# A helical minibinder against a Sphingobacteriales rhodanese

A lone phenylalanine marked the binding site on the target, a rhodanese from Sphingobacteriales. It lay among leucines and a methionine on a mostly helical surface that also carried several charged side chains. The binder, 63 residues long, met this surface with two helices. All structures and outcomes described here are computational predictions, and none comes from an assay.

Target sequence: MERNSEPITFVIIDVRERIEFQTFNIGGQNIPLGILLKDPEELEDLKNKEVIVICQHGLRSETARRFLLMKGFKNVRNLHGGILALRKLNY

Starting binder sequence: SPKEAYARDFERTLRILGGVVMEMLKKKKGKKLSKEEEMMVEFYKDQVPELNRRHDEFMREHQ

Predicted starting complex, target first:
């Protein structure tokens, strides 16, 4: 009754700086790593959701992933290779 | 160069993480840290070797 036909949804969080996001992005919410490390409670609604963190090379986002898991987020994944890897696949 | 760009992201990551911790400690001015603040300090200490490991892995894979 509850899971039938519902689309699978997940949240993308881009932890790059705002200028990087404004130059190029693949969507999602932009929360620079430094802000995320200071205000994880603003993301409380996401603790039980599937979250994919991304950045340029996967470094900032892996740090974010580990931080969010430490704070009790249930399902956080890092985009391996970052946005750089995705851009290479599109060519 | 790609190696230089990665190294800058590595340095940036450490700087951001260290900055958050240093700002927190500065505001405490020697007062006792809460359990959550102690967790953040321990998180910082754990991340330095992890970031170094990831950096070394990248440099080996992209020679």
């Amino acid at each position: 009754m509850e899971r039938n036909s519902e689309p699978i949804t997940f949240v993308i969080i881009d932890v790059r700086e705002r200028i990087e996001f404004q130059t190029f992005n693949i969507g999602g919410q932009n929360i620079p790593l430094g802000i995320l490390l200071k205000d994880p409670e603003e993301l409380e609604d996401l603790k039980n959701k599937e979250v994919i963190v991304i950045c340029q090379h996967g470094l900032r986002s892996e740090t974010a992933r580990r931080f969010l898991l430490m704070k009790g987020f249930k399902n956080v994944r890092n985009l391996h290779g970052g946005i750089l890897a995705l851009r290479k696949l599109n060519y | 160069s790609p190696k230089e760009a990665y190294a800058r992201d590595f340095e940036r990551t450490l700087r951001i993480l260290g900055g958050v911790v240093m700002e927190m400690l500065k505001k405490k001015k020697g007062k006792k840290l809460s359990k959550e603040e102690e967790m953040m300090v321990e998180f910082y200490k754990d991340q330095v070797p992890e970031l170094n490991r990831r950096h070394d892995e990248f440099m080996r894979e992209h020679q």

Each variant was made from the running best, initially the starting binder, and compared with it. Edits always refer to binder positions.

## The middle of helix 1 and the central face of helix 2

The first variant combined T13V and L17R in helix 1, where Thr13 rested against the target's Arg60 and Leu17 grazed its Leu37. The pair was computed to be unfavorable. No reliable binding pose emerged, so the cause was uncertain: the lost hydroxyl and the new charge near a leucine were both candidates.

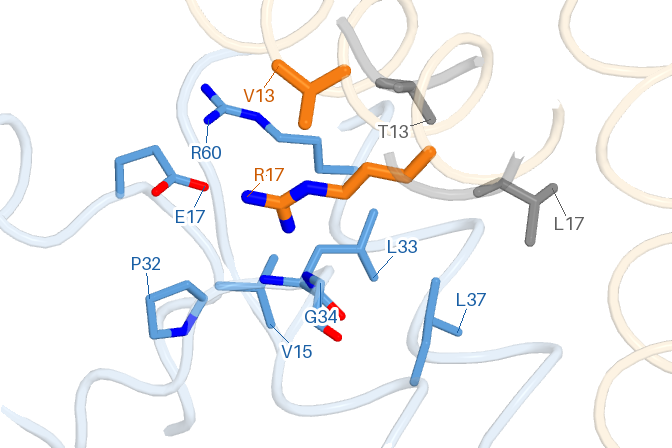
T13V and L17R laid onto the earlier design's pose, with old side chains gray, new ones orange and target residues, including Leu33, Leu37 and Arg60, blue. Throughout, dashed lines are the polar contacts of just the one model drawn; the text counts only contacts that most of the models share.

I16V and M39I changed one residue in each helix: Ile16 had touched the target's Leu33, and Met39 its Met70. This variant was also computed to be unfavorable, and it could not be placed with confidence. Both replacements have less reach and may have loosened the packing, but their effects could not be separated.

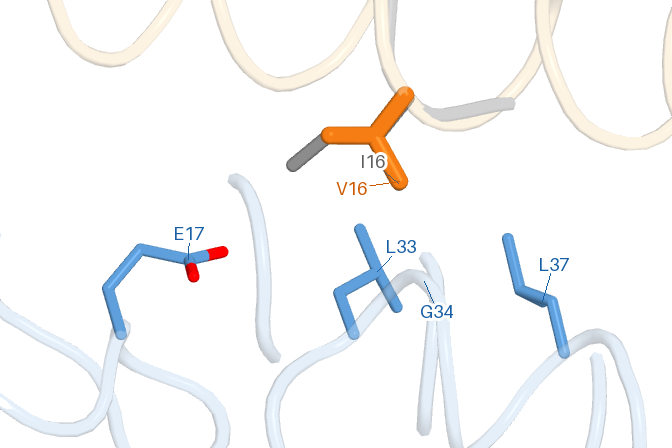
I16V beside target residues Glu17, Leu33, Gly34 and Leu37.

Q47M replaced a helix 2 glutamine that lay against the target's Arg66. The edit was computed to be strongly favorable and entered the running best. Met47 contacted Glu62 and Thr63 of the target as well as Arg66, while the binder's Arg54 gained a salt bridge to Glu62 and came near the like-charged Arg66. A flexible, nonpolar side chain probably fitted the carbon portions of these polar residues better than an amide did.

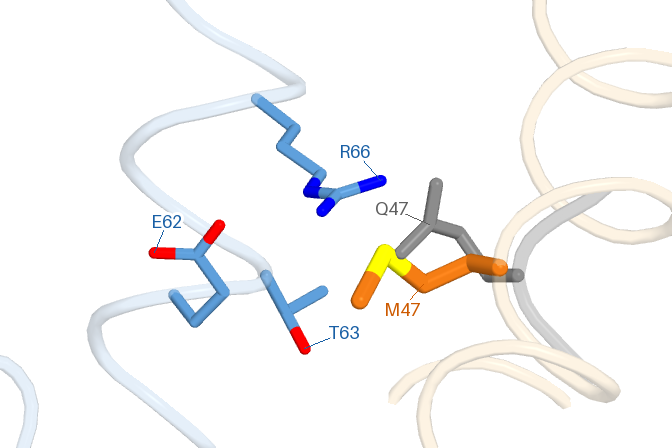
Q47M with target residues Glu62, Thr63 and Arg66.

F43H lay one turn away, where the binder's Phe43 nestled among the target's Thr63, Arg66, Phe67 and Met70. Histidine was computed to be strongly unfavorable and left no dependable pose. Its smaller, more polar ring was likely a poor match for this largely nonpolar patch.

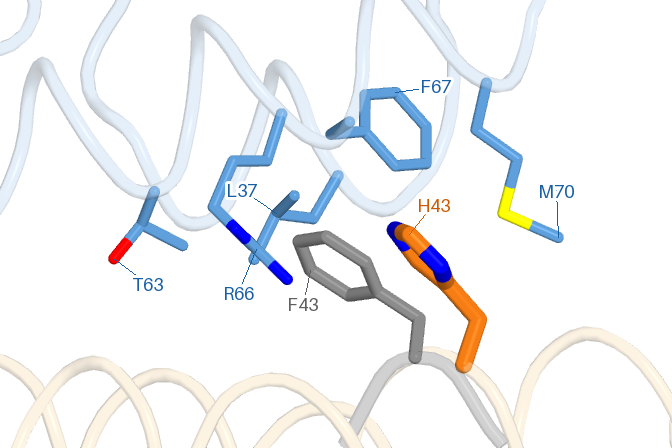
F43H among target residues Thr63, Arg66, Phe67 and Met70.

M39E and M47W exchanged two methionines, the first lying on the target's Met70 and the second on its Glu62, Thr63 and Arg66. Together they were computed to be highly unfavorable. The binder's placement became uncertain; the bulky indole may not have fitted, or the new charge may have been costly, and this variant alone could not say which.

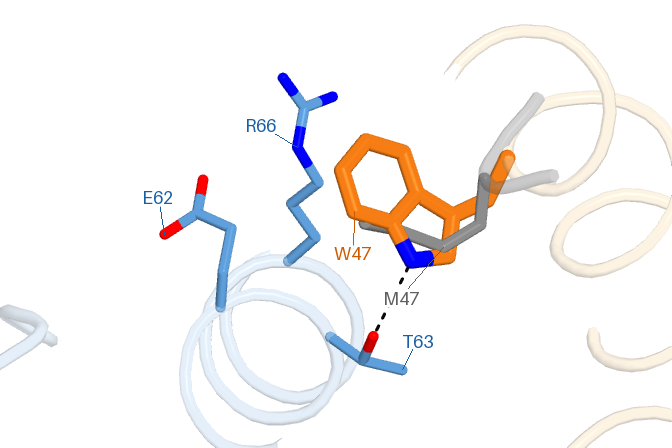
M47W near target residues Glu62, Thr63 and Arg66.

## The outer surface and the region around the target's Arg60

R8A and E42Q altered one residue on each helix, neither in lasting contact with the target. The combination was computed to be favorable, and both edits were carried forward with Met47. Ala8 and Gln42 made no consistent target contacts either, so the interface did not explain the gain.

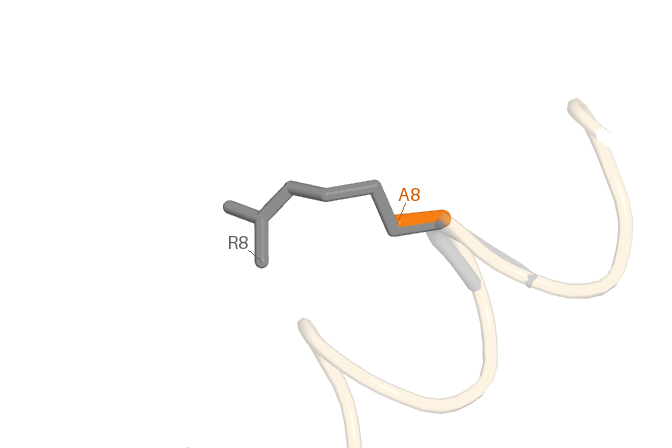
R8A, with no target residue close enough to be drawn.

T13Q lengthened the helix 1 residue that leaned on the target's Arg60. Computed to be strongly unfavorable, the variant had no well-defined pose. The space at this position may have been too tight for glutamine's longer side chain.

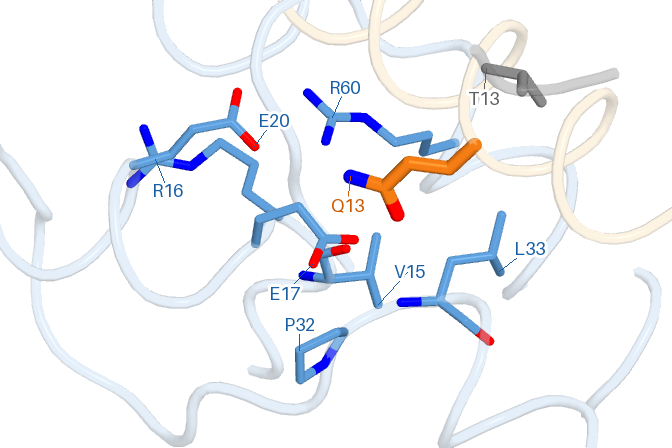
T13Q laid onto the earlier design's pose, near target residues Glu17, Glu20, Leu33 and Arg60.

T13S and I16L were conservative exchanges at the residues touching the target's Arg60 and Leu33, respectively. The pair was computed to be very unfavorable, again without a trustworthy pose. Serine lacks threonine's methyl group and leucine branches farther out than isoleucine, which suggested that exact shape mattered at one or both positions.

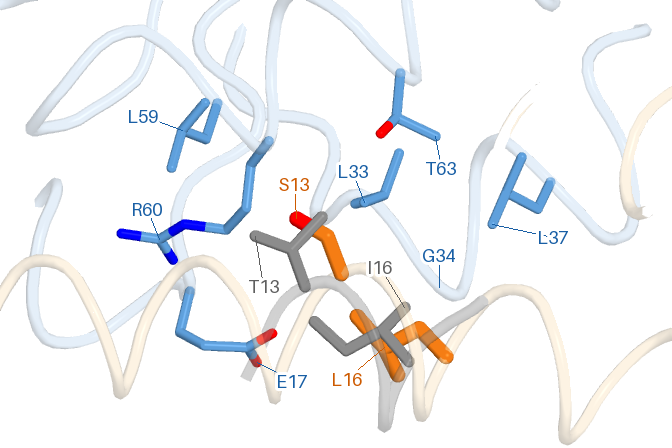
T13S and I16L with target residues including Leu33, Leu37, Arg60 and Thr63.

## Contacts with the target's Leu59, Met70 and Leu33

F10K put a lysine in place of a helix 1 phenylalanine that only brushed the target's Leu59. The change was computed to be favorable and joined Q47M, R8A and E42Q in the running best. Lys10 stayed just as marginal to Leu59, but the binder's Leu17 now settled against the target's Leu37. A small shift of helix 1 may have helped, as may the removal of a nonpolar ring that the interface hardly used.

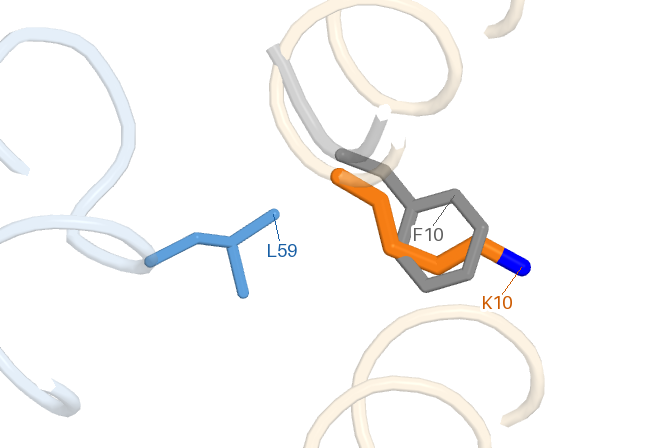
F10K next to the target's Leu59.

M39E, this time alone, replaced the methionine lying against the target's Met70. Its effect was computed to be about neutral, and it was not kept. Glu39 scarcely reached Met70, so that contact appeared dispensable. In hindsight, this pointed to tryptophan as the likelier problem in the M39E and M47W pair, although the background had since changed.

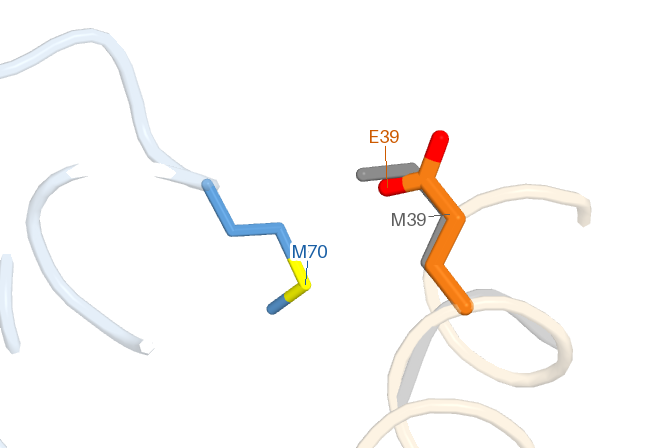
M39E next to the target's Met70.

Y6V shortened a residue early in helix 1 whose ring spanned the target's His57 and Leu59. Valine was computed to be strongly unfavorable. It still touched His57 but lost Leu59, and the binder's Arg54 ended up near another positive charge, the target's Arg65. The tyrosine ring probably supplied the reach needed to cover both the loop histidine and the nearby helix.

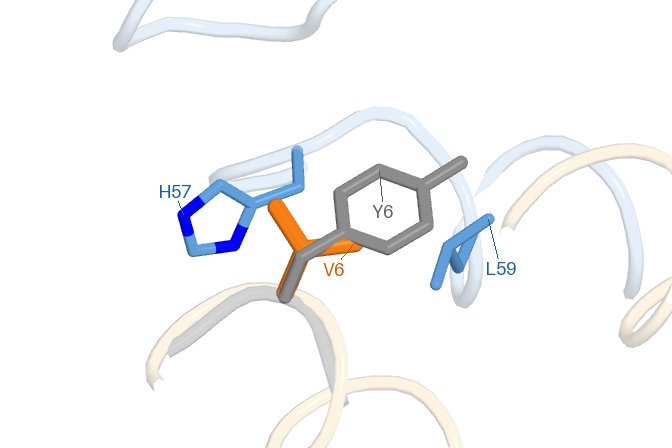
Y6V with target residues His57 and Leu59.

K10Y and L51Y introduced two tyrosines around the target's Leu59, which Lys10 skimmed from helix 1 and Leu51 pressed against from helix 2. This variant was computed to be highly unfavorable. Tyr10 remained peripheral, Tyr51 traded the Leu59 contact for a hydrogen bond to the target's Thr63, and the binder's Thr13 came against Leu59. The hydrogen bond may not have repaid the lost packing between leucines, though neither edit was tested alone.

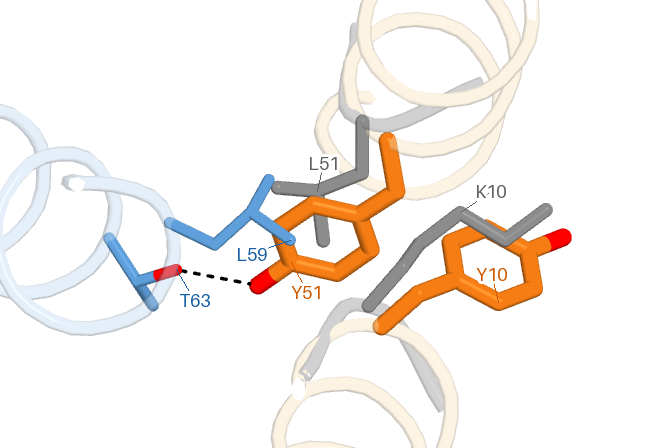
K10Y and L51Y with target residues Leu59 and Thr63.

I16K placed a charge where the binder's isoleucine met the target's Leu33. It was computed to be unfavorable by a wide margin. Lys16 formed a salt bridge with the target's Glu17 in place of the Leu33 contact, and the binder's Thr13 picked up a contact with the target's Thr63. Nonpolar packing was apparently worth more here than an ion pair.

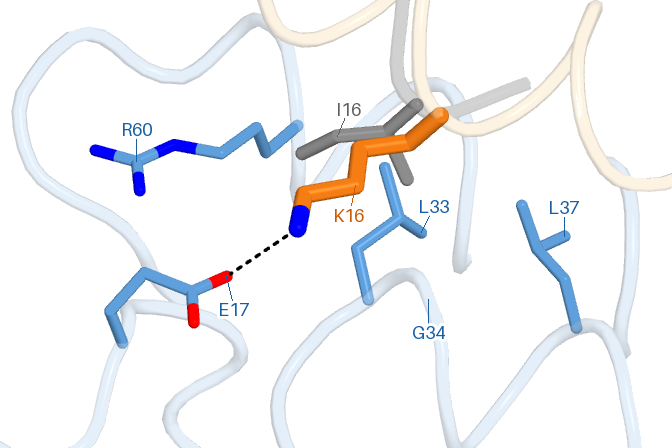
I16K among target residues including Glu17, Leu33 and Leu37.

A5S was paired with K10F, which restored the original phenylalanine; Ala5 and Lys10 had made only glancing contact with the target's His57 and Leu59, respectively. The result was computed to be unfavorable. Ser5 formed a hydrogen bond to His57 while the binder's Asp9 lost its own, Phe10 barely reached Leu59, and Leu17 drew back from the target's Leu37. That last change mirrored F10K, but competition between Ser5 and Asp9 for the histidine could also have contributed.

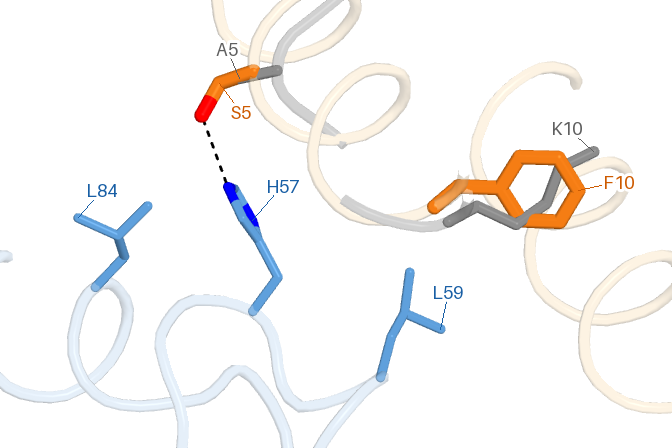
A5S and K10F with target residues His57, Leu59 and Leu84.

## Along helix 2 and the ends of helix 1

M47Q returned glutamine to the position where, in the running best, methionine lay across the target's Thr63 and Arg66. The reversal was computed to be strongly unfavorable. Gln47 made only faint contact with either residue, supporting the idea that this surface preferred a nonpolar side chain to an amide of similar length.

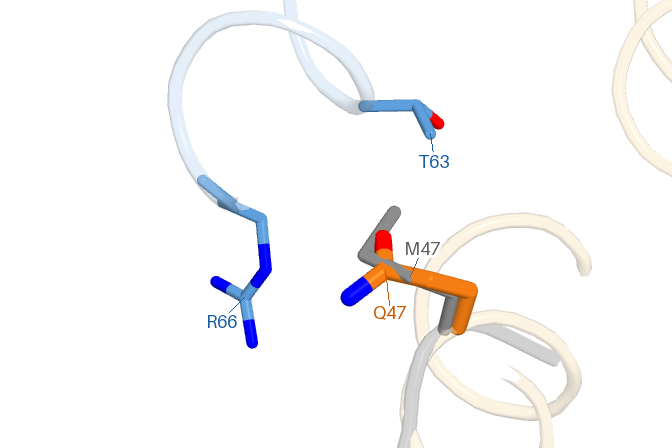
M47Q with target residues Thr63 and Arg66.

P2E changed the start of helix 1, where proline had no persistent contact with the target. The edit was computed to be essentially neutral and was left out. Glu2 formed a salt bridge with the target's Lys88, but an ion pair at the rim competes with water and probably added little.

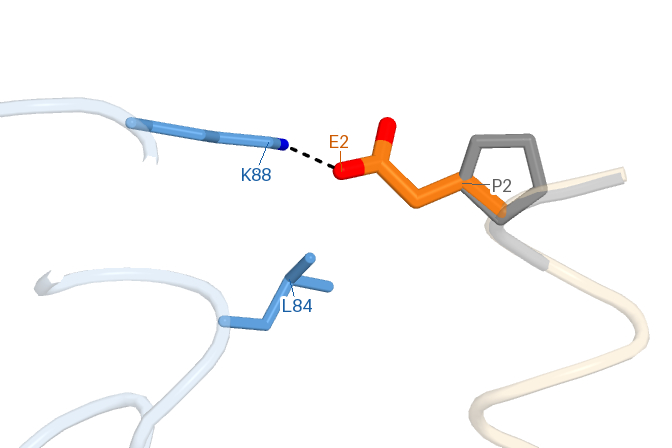
P2E near target residues Leu84 and Lys88.

Toward the other end of that helix, E23K reversed the charge of a glutamate paired with the target's Lys38. This too was computed to be roughly neutral, leaving the running best unchanged. Lys23 now sat near a like charge, yet two flexible lysines can presumably keep their tips apart, and the original salt bridge seemed to have contributed little.

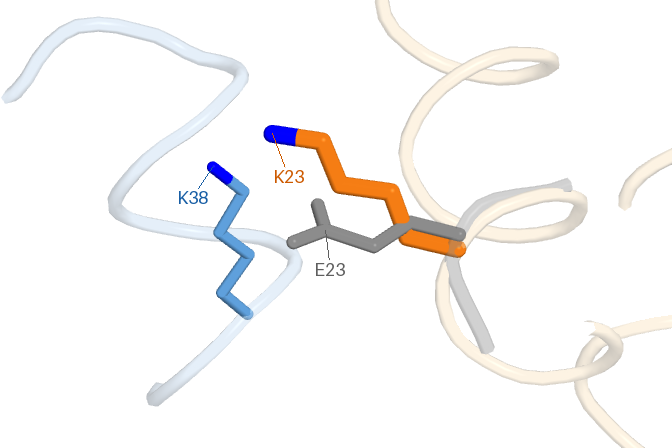
E23K next to the target's Lys38.

L51T put a smaller, polar residue in place of the helix 2 leucine resting on the target's Leu59. Threonine was computed to be unfavorable. It only grazed the target's Leu59 and Thr63, so lost nonpolar packing was the likely cost, consistent with the earlier Tyr51 variant, which also gave up that contact.

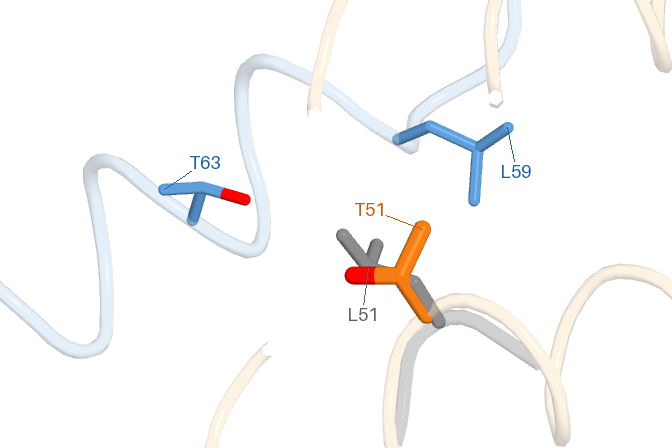
L51T with target residues Leu59 and Thr63.

M39I and M40S replaced adjacent methionines early in helix 2, where Met39 touched the target's Met70 and Met40 covered its Leu37 and Phe67. The pair was computed to be strongly unfavorable. Ile39 hardly reached Met70, and Ser40 left both partners for a faint contact with the target's Lys71. On the binder, Tyr44 came against Leu37 while Leu17 lost it. Since position 39 had tolerated glutamate, M40S was the likelier cause, although no variant isolated it.

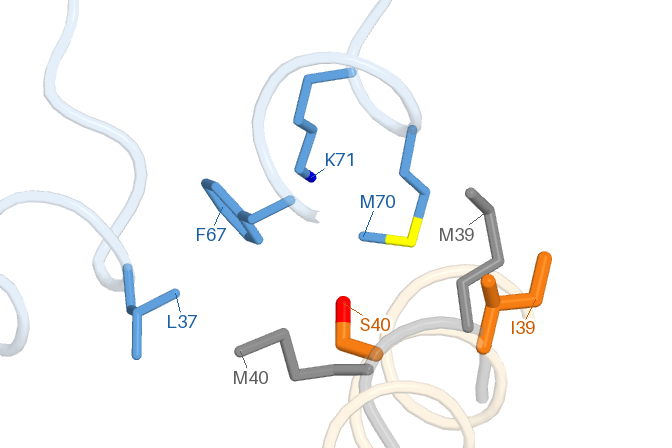
M39I and M40S with target residues Leu37, Phe67, Met70 and Lys71.

## The whole interface

The overall best design carried R8A, F10K, E42Q and Q47M, and it was computed to be strongly favorable relative to the start, with a confidently predicted interface.

Final binder sequence: SPKEAYAADKERTLRILGGVVMEMLKKKKGKKLSKEEEMMVQFYKDMVPELNRRHDEFMREHQ

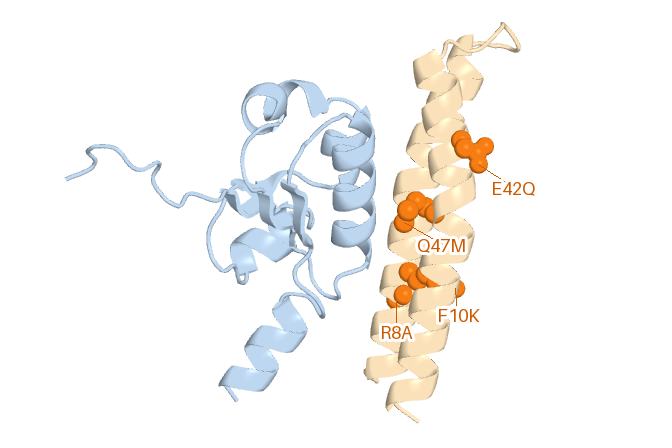
The whole final complex, with the target pale blue, the binder pale orange and the side chains that differ from the start as orange spheres.

The predictions favored well-fitted nonpolar side chains along both binder helices. On helix 2, that meant phenylalanine at 43 against the target's Phe67 and Met70, a flexible methionine at 47 across its Thr63 and Arg66, leucine at 51 on its Leu59, and probably a long nonpolar residue at 40 over its Leu37 and Phe67. On helix 1, they favored tyrosine at 6 spanning the target's His57 and Leu59, a compact threonine at 13 beside its Arg60, and isoleucine at 16 on its Leu33. Lysine was preferred to phenylalanine at the marginal position 10.

Binder positions 2, 23 and 39 accepted the charge changes tried, and making or breaking a salt bridge at the rim had little predicted effect. The salt bridges from the binder's Asp9 and Arg12 to the target's Arg60 and Glu20 remained in the final design, but neither residue was edited, so their worth was untested. At the main packing positions, the predictions argued against shorter, more polar or much bulkier side chains, even when these offered a new hydrogen bond or salt bridge.